Target, a hydrogenase from Plasticicumulans sp. (possibly one domain of it): MNHPLLDRLQTQHGVPLLELDALAAHLQAAAPKISVLFCTEDPRRFDETLDLAVVLPQLLKSFPQRLSAAVIARSAEKAVQARYGFRTWPALVFVSAAGWHGTIEGMRNWADFVRETADILDAAPRRAPGIGVPVAAADASAACH

Starting design, a 63-residue minibinder: NEEEIEEIIERLLAMLEDIFDEMGFVYSVLSRKESKRFRRIFGDFKKSFIREVKKVKKKKKKR

This is the structural model for those sequences.
Amino acid sequence: MNHPLLDRLQTQHGVPLLELDALAAHLQAAAPKISVLFCTEDPRRFDETLDLAVVLPQLLKSFPQRLSAAVIARSAEKAVQARYGFRTWPALVFVSAAGWHGTIEGMRNWADFVRETADILDAAPRRAPGIGVPVAAADASAACH
Amino acid sequence: NEEEIEEIIERLLAMLEDIFDEMGFVYSVLSRKESKRFRRIFGDFKKSFIREVKKVKKKKKKR
């Protein structure tokens, strides 16, 4: 597959690599947990992808009863982008069979990852914004937060 | 309660073990130069772990 840090997600942390046709079954099997879909791009071009590969297992350990994870295969990333509306790589897209819960794009410090993930896990599932619609604006319109 | 505190301790020990396992792997597969970018990330994990230990100690003192 790829860089050793990305391969380690599958071999050590139980994070499967999903093609697009496996996504729906994964979300059903993961229920009632919310799944974080890791969209990586090319780690040779996107340095933060490897940073996130180190962060993701620790994030799973912080929410062991609420969070499941999968890496999105490179071939499926454009379809996942179109479906869930993220703009930049790397991205963590939080979804369940019931809908989209939120997205974190790029790196944060660790405390912010924990806080933002907790907020996303508490959010009701909703329709994801399309490409070209800012996530914050769509959330404000739909959620009244 | 005492059972909740024990669960927190077990989770903290698992997180600490994972931090060290991941550090070892990163340093085994990357050069010293390449691994330098991860020092802050692991530092933040350790800081978070220390804060959680302090919370557990504070709860035990109140009991």

The site on the target is mostly helical. It combines nonpolar residues (P4, L5, L50, V54, V55, W110 and the loop residue M107) with charged and polar ones (R8, H13, D47, D51, Q58, K61, S62). The binder's first helix lies along target residues P4, L5, R8, H13, Q58 and K61, while its second covers the patch from D47 to Q58 and reaches M107 and W110.

All structures and outcomes described here come from computation, not from measurement. Each mutant is made from the best design so far and compared with it.

## Mutant 1: M15Q

What happens when M15, on the binder's first helix, becomes glutamine?

Prediction: M15Q is favored by the calculation. The methionine simply rests against target K61. Glutamine keeps that contact and adds hydrogen bonds to target S62 and to Q58, including its backbone. Elsewhere, binder F49 comes into contact with target W110. The likely reason for the gain is that an amide offers about the same reach as methionine while also satisfying the polar groups nearby. M15Q is carried forward, and this mutant becomes the best design so far.

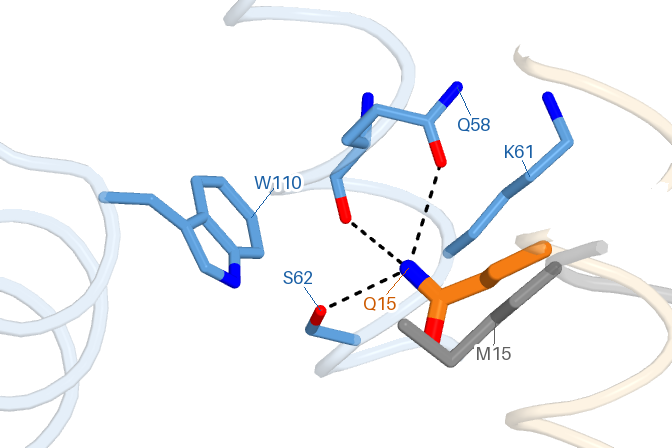
M15Q with target Q58, K61, S62 and W110; in the close-ups, the old side chain is gray, the new one orange and the target's residues blue. Dashes in these pictures mark polar contacts in a single prediction; some don't hold up in repeat predictions, and the text doesn't count them.

## Mutant 2: Q15N

How does a shorter amide, Q15N, fare at the same position?

Prediction: Q15N is expected to be a much weaker binder. Asparagine still touches target K61, but the hydrogen bonds to Q58 and S62 are gone, and a new contact between binder F38 and target D51 does not make up the difference. With one methylene fewer, the amide probably cannot reach its partners. Q15 stays.

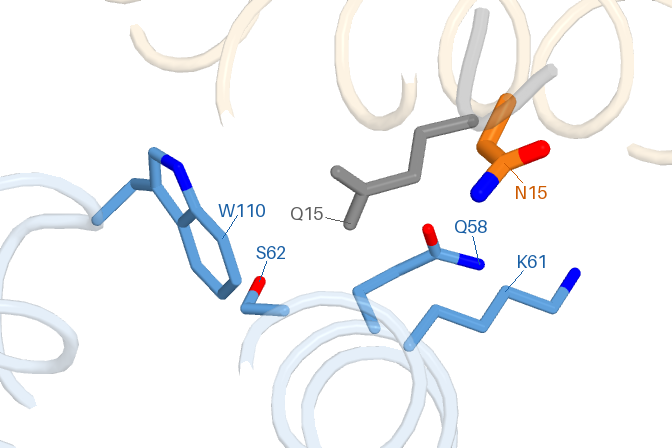
Q15N with target Q58, K61, S62 and W110.

## Mutant 3: F49R

On the binder's second helix, what is the effect of trading an aromatic ring for a positive charge with F49R?

Prediction: The edit is predicted to be neutral. F49 lies against target W110, whereas arginine gives that up and forms a hydrogen bond to target S62. Binder Q15 shifts as well, losing its bonds to Q58 and its packing against K61 while bonding to the K61 backbone, and binder E22 settles against target H13. The gains and losses appear to cancel, and F49 is kept.

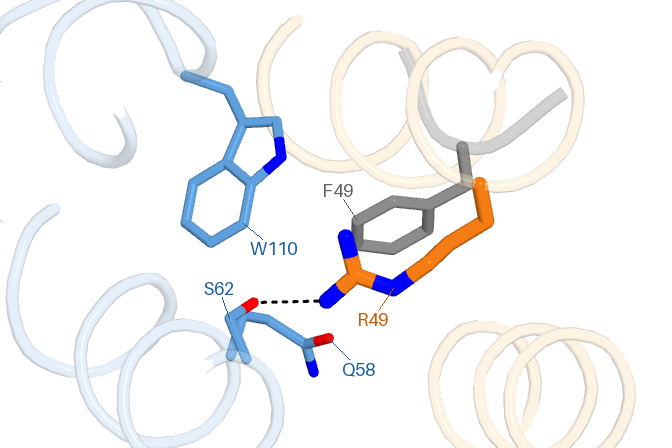
F49R with target Q58, S62 and W110.

## Mutant 4: I19K

What does a lysine do in place of I19 on the first helix?

Prediction: I19K is strongly disfavored by the calculation. The isoleucine sits against target Q58. The mutant yields no reliable bound structure, so its contacts are unknown. One plausible reading is that a flexible, charged chain is a poor substitute for a compact hydrophobic one here, especially with the target's positive K61 nearby. I19 remains.

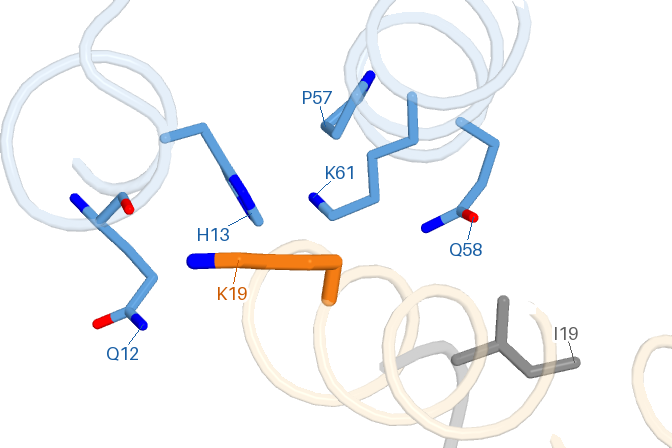
I19K laid onto the earlier design's pose, with target Q12, H13, P57, Q58 and K61.

## Mutant 5: Q15H

Histidine can also donate and accept hydrogen bonds, so how does Q15H compare?

Prediction: This mutant comes out far behind in the prediction. Histidine retains a hydrogen bond to target Q58 but loses those to the Q58 backbone and S62, along with the contact with K61. Farther away, binder F38 gains target D51 and binder I41 leaves target M107. A rigid ring seems unable to present its polar atoms in all the directions that glutamine does. The edit is dropped.

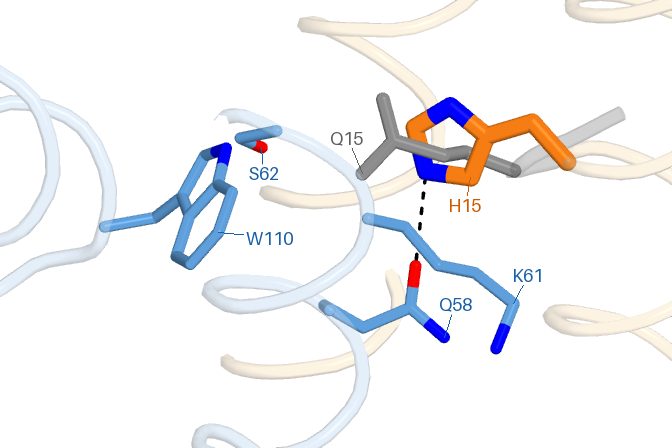
Q15H with target Q58, K61, S62 and W110.

## Mutant 6: E22L

What follows when E22L puts a hydrophobic side chain in place of an acid on the first helix?

Prediction: E22L is predicted to be deleterious. The glutamate lies along target R8, forms a salt bridge with it and hydrogen-bonds to target H13. Leucine touches R8 and reaches V54 but can make neither polar interaction, and binder V26 also loses contact with target L5. The added nonpolar contact is apparently worth less than the charge pairing it replaces. E22 is retained.

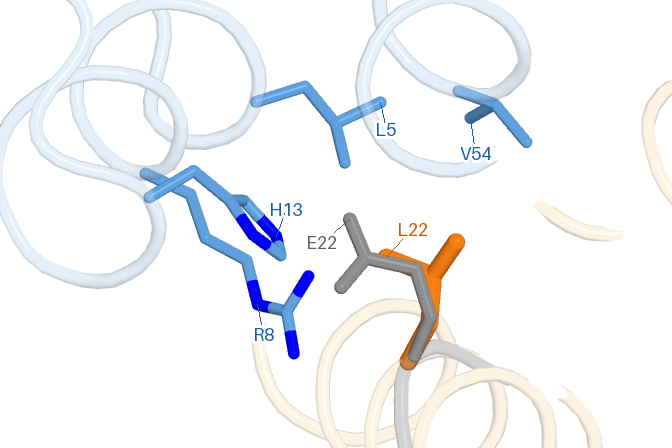
E22L with target L5, R8, H13 and V54.

## Mutant 7: E22D

What if the charge stays and the side chain shortens, as in E22D?

Prediction: The calculation finds little to choose between the two. Aspartate preserves both the salt bridge to target R8 and the hydrogen bond to H13, giving up only the packing along R8. This suggests that the carboxylate matters more than the length of the chain that carries it. With no clear gain, the design keeps E22.

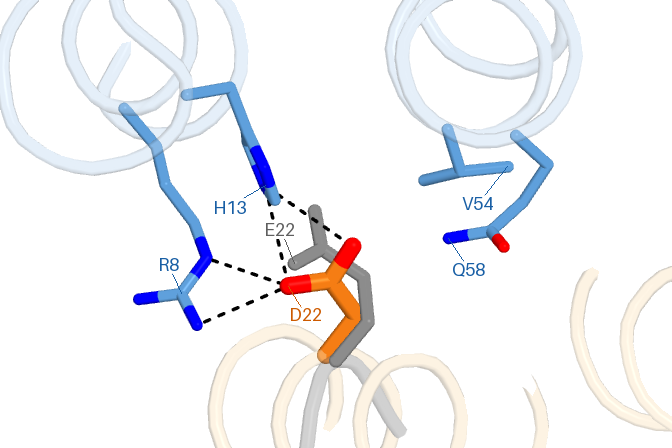
E22D with target R8, H13, V54 and Q58.

## Mutant 8: L30H

How does the binder respond to L30H, in the loop between its helices?

Prediction: L30H comes out behind in the prediction. The leucine only grazes target H3 and L5, while histidine makes fuller contact with L5. Binder E22 also gains packing against target H13, but binder I41 loses target M107. The local contacts do not explain the setback, though the change at I41 may reflect a small shift of the second helix. L30 stays.

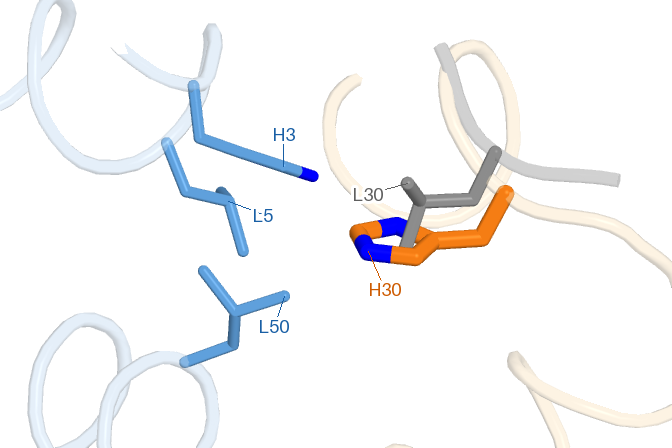
L30H with target H3, L5 and L50.

## Mutant 9: L30R

And what of a longer, charged residue in that loop, L30R?

Prediction: A weaker binder is expected. Arginine lies against target H3 and hydrogen-bonds to it, and binder E22 again gains packing with H13. However, binder V26 loses target L5 and binder I41 loses target M107. Both polar replacements for L30 thus add contact locally while losing it elsewhere, so leucine may help hold the helices in position. The edit is not kept.

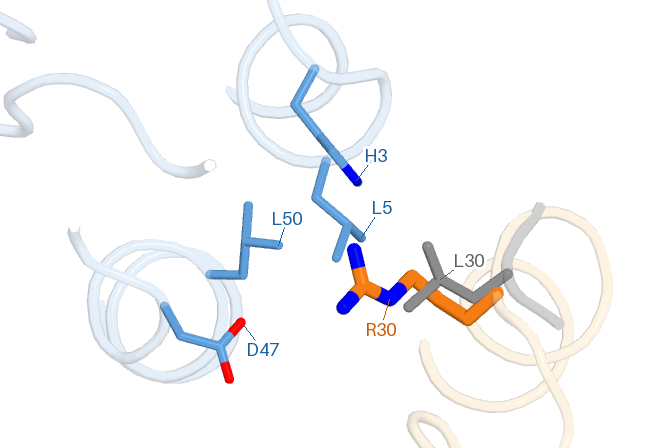
L30R with target H3, L5, D47 and L50.

## Mutant 10: E22Y

What does a large aromatic residue with a hydroxyl group, E22Y, do at position 22?

Prediction: The calculation disfavors E22Y by a wide margin. Tyrosine spreads across target R8, H13, V54 and P57 and still hydrogen-bonds to H13, but the salt bridge to R8 disappears. Both uncharged replacements lose ground while aspartate holds level, which points to the negative charge as the key feature. The ring's bulk may add a further penalty. E22 stays in place.

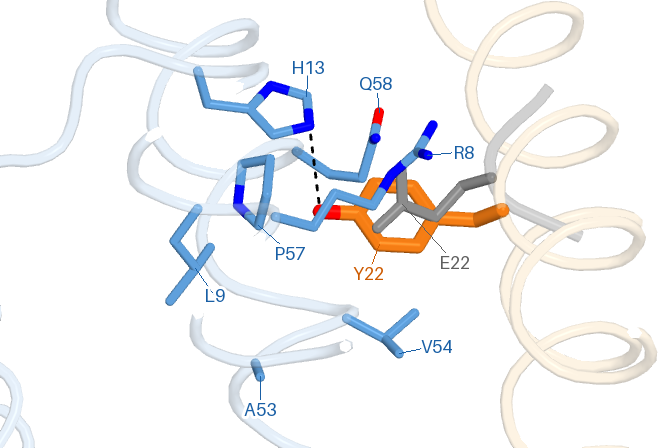
E22Y with target R8, L9, H13, A53, V54, P57 and Q58.

## Mutant 11: Q15K

How does Q15K, long like glutamine but positively charged, perform?

Prediction: Q15K is predicted to be highly deleterious. No dependable pose emerges, so what replaces glutamine's contacts with target Q58, K61 and S62 cannot be said. Lysine can donate hydrogen bonds but cannot accept them, and it would bring a like charge close to K61. Either could contribute. Q15 is kept.

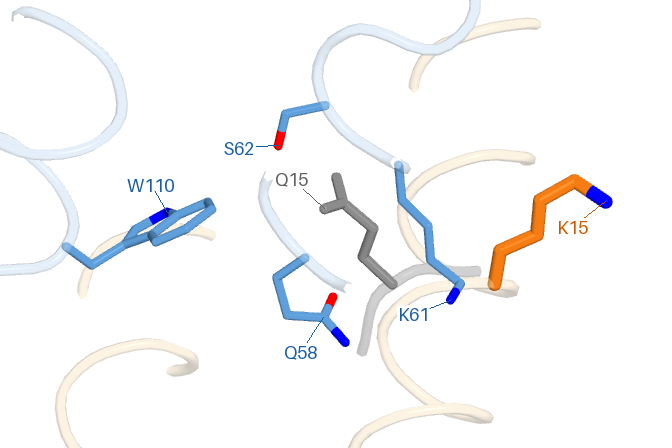
Q15K laid onto the earlier design's pose, with target Q58, K61, S62 and W110.

## Mutant 12: F25L

What is the result of F25L, which puts a smaller hydrophobic residue late in the first helix?

Prediction: F25L falls far behind in the prediction. The phenylalanine ring covers target P4, L5 and R8. With leucine, the complex cannot be modelled with confidence, so any explanation is tentative, but the smaller side chain may be unable to span that surface. F25 remains.

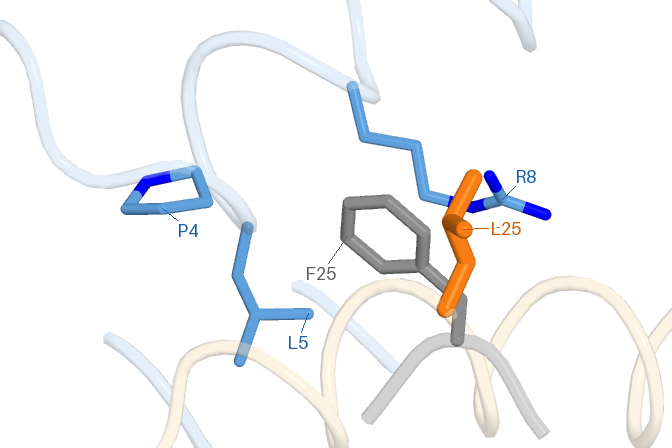
F25L laid onto the earlier design's pose, with target P4, L5 and R8.

## Mutant 13: D18W

What happens when D18W places a bulky ring about one helical turn from binder Q15?

Prediction: This mutant is expected to be a far weaker binder. In the best design so far, D18 hydrogen-bonds to target Q58 and lies against K61, forming a salt bridge with it. Tryptophan keeps only the packing against K61. Binder Q15 also loses its bonds to Q58 and its contact with K61, while binder D44 gains contact with target W110. The ring probably both removes a useful charge and disturbs the neighboring polar network. The edit is set aside.

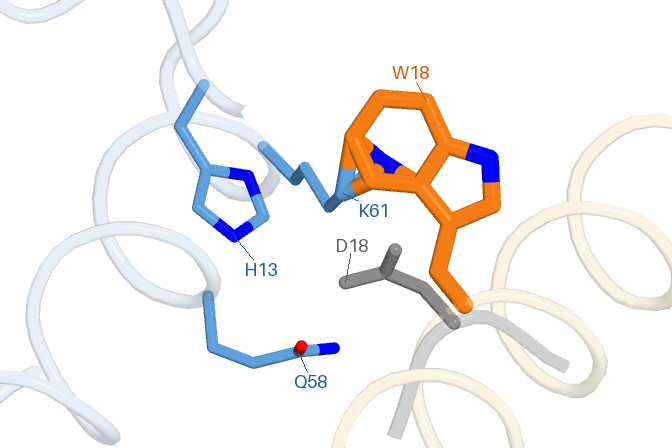
D18W with target H13, Q58 and K61.

## Mutant 14: F25M

How does a flexible hydrophobic chain, F25M, compare with the ring at position 25?

Prediction: F25M is heavily disfavored by the calculation. Methionine touches target R8 but no longer covers P4 or L5. Binder E22 loses its packing along R8, and binder I41 loses target M107. Together with the leucine result, this suggests that the patch needs the broad face of a ring, not hydrophobicity alone. F25 is retained.

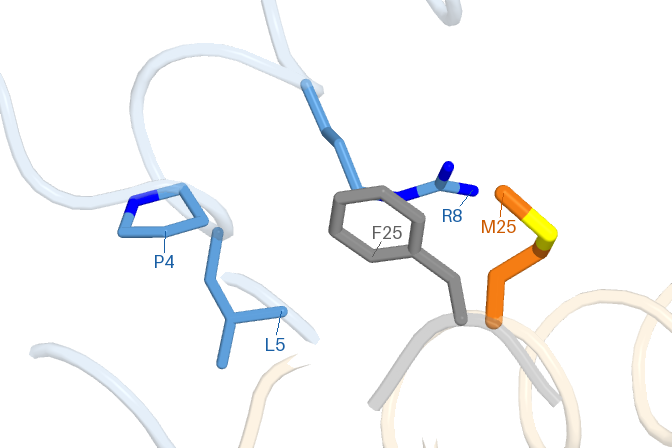
F25M with target P4, L5 and R8.

## Mutant 15: S48L

On the second helix, what comes of enlarging a small polar residue with S48L?

Prediction: The edit is predicted to be strongly deleterious. In the best design so far, S48 sits against target W110. The leucine mutant has no trustworthy pose, so there are no new contacts to examine. Leucine often suits a tryptophan neighbor, but there may be too little room for it here. S48 stays.

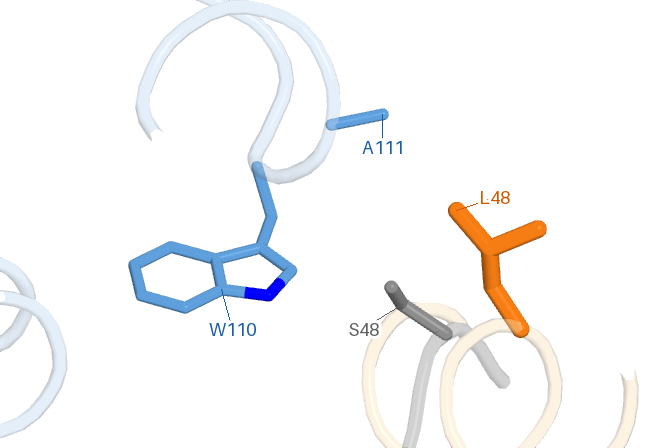
S48L laid onto the earlier design's pose, with target W110 and A111.

## Mutant 16: F45M

What does F45M do in the middle of the second helix's contact face?

Prediction: F45M comes out ahead in the prediction. The phenylalanine contacts target V54, V55, Q58 and W110, whereas methionine keeps only Q58 and W110. Binder D18 also loses its packing against target K61, though their salt bridge survives. These contacts do not account for the gain; a flexible chain may simply fit between Q58 and W110 with less strain. F45M is carried forward.

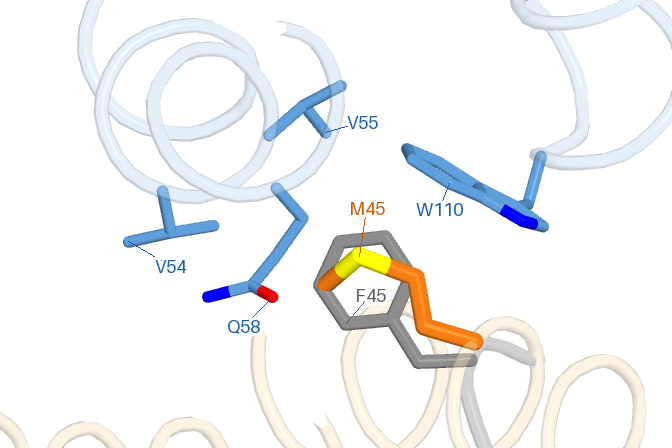
F45M with target V54, V55, Q58 and W110.

## The final design

The best design overall is M15Q+F45M. It is expected to be a much stronger binder than the starting design, and its interface is modelled with confidence.

Final sequence: NEEEIEEIIERLLAQLEDIFDEMGFVYSVLSRKESKRFRRIFGDMKKSFIREVKKVKKKKKKR

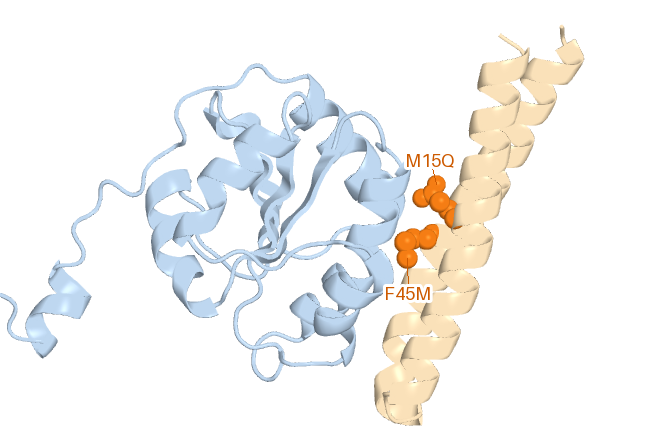
The whole final complex, with the target in pale blue, the binder in pale orange and the side chains that differ from the start as orange spheres.

## What this target wants from a binder

Along the binder's first helix, the predictions favor closely matched polar groups. Position 15 does best with glutamine, which reaches target Q58, K61 and S62. Position 18 favors aspartate, paired with target K61, over a bulky ring. Position 22 wants an acid, either glutamate or aspartate, facing target R8 and H13. Alongside these, the predictions favor isoleucine at 19 against target Q58, the phenylalanine ring at 25 over target P4, L5 and R8, and leucine in the loop at 30.

On the second helix, they favor methionine at 45 and the small serine at 48, both beside target W110, while 49 accepts either phenylalanine or arginine. In the final model, binder R37 pairs with target D47 and D51, and binder V26, V29, F38, I41 and F42 cover nonpolar parts of the site, but none of these positions is tested.

The predictions advise against asparagine, histidine or lysine at 15, lysine at 19, removing the charge at 18 or 22, leucine or methionine at 25, histidine or arginine at 30, and leucine at 48. Extra contact alone is a poor guide: E22Y touches more of the target and is disfavored, while F45M touches less and is favored.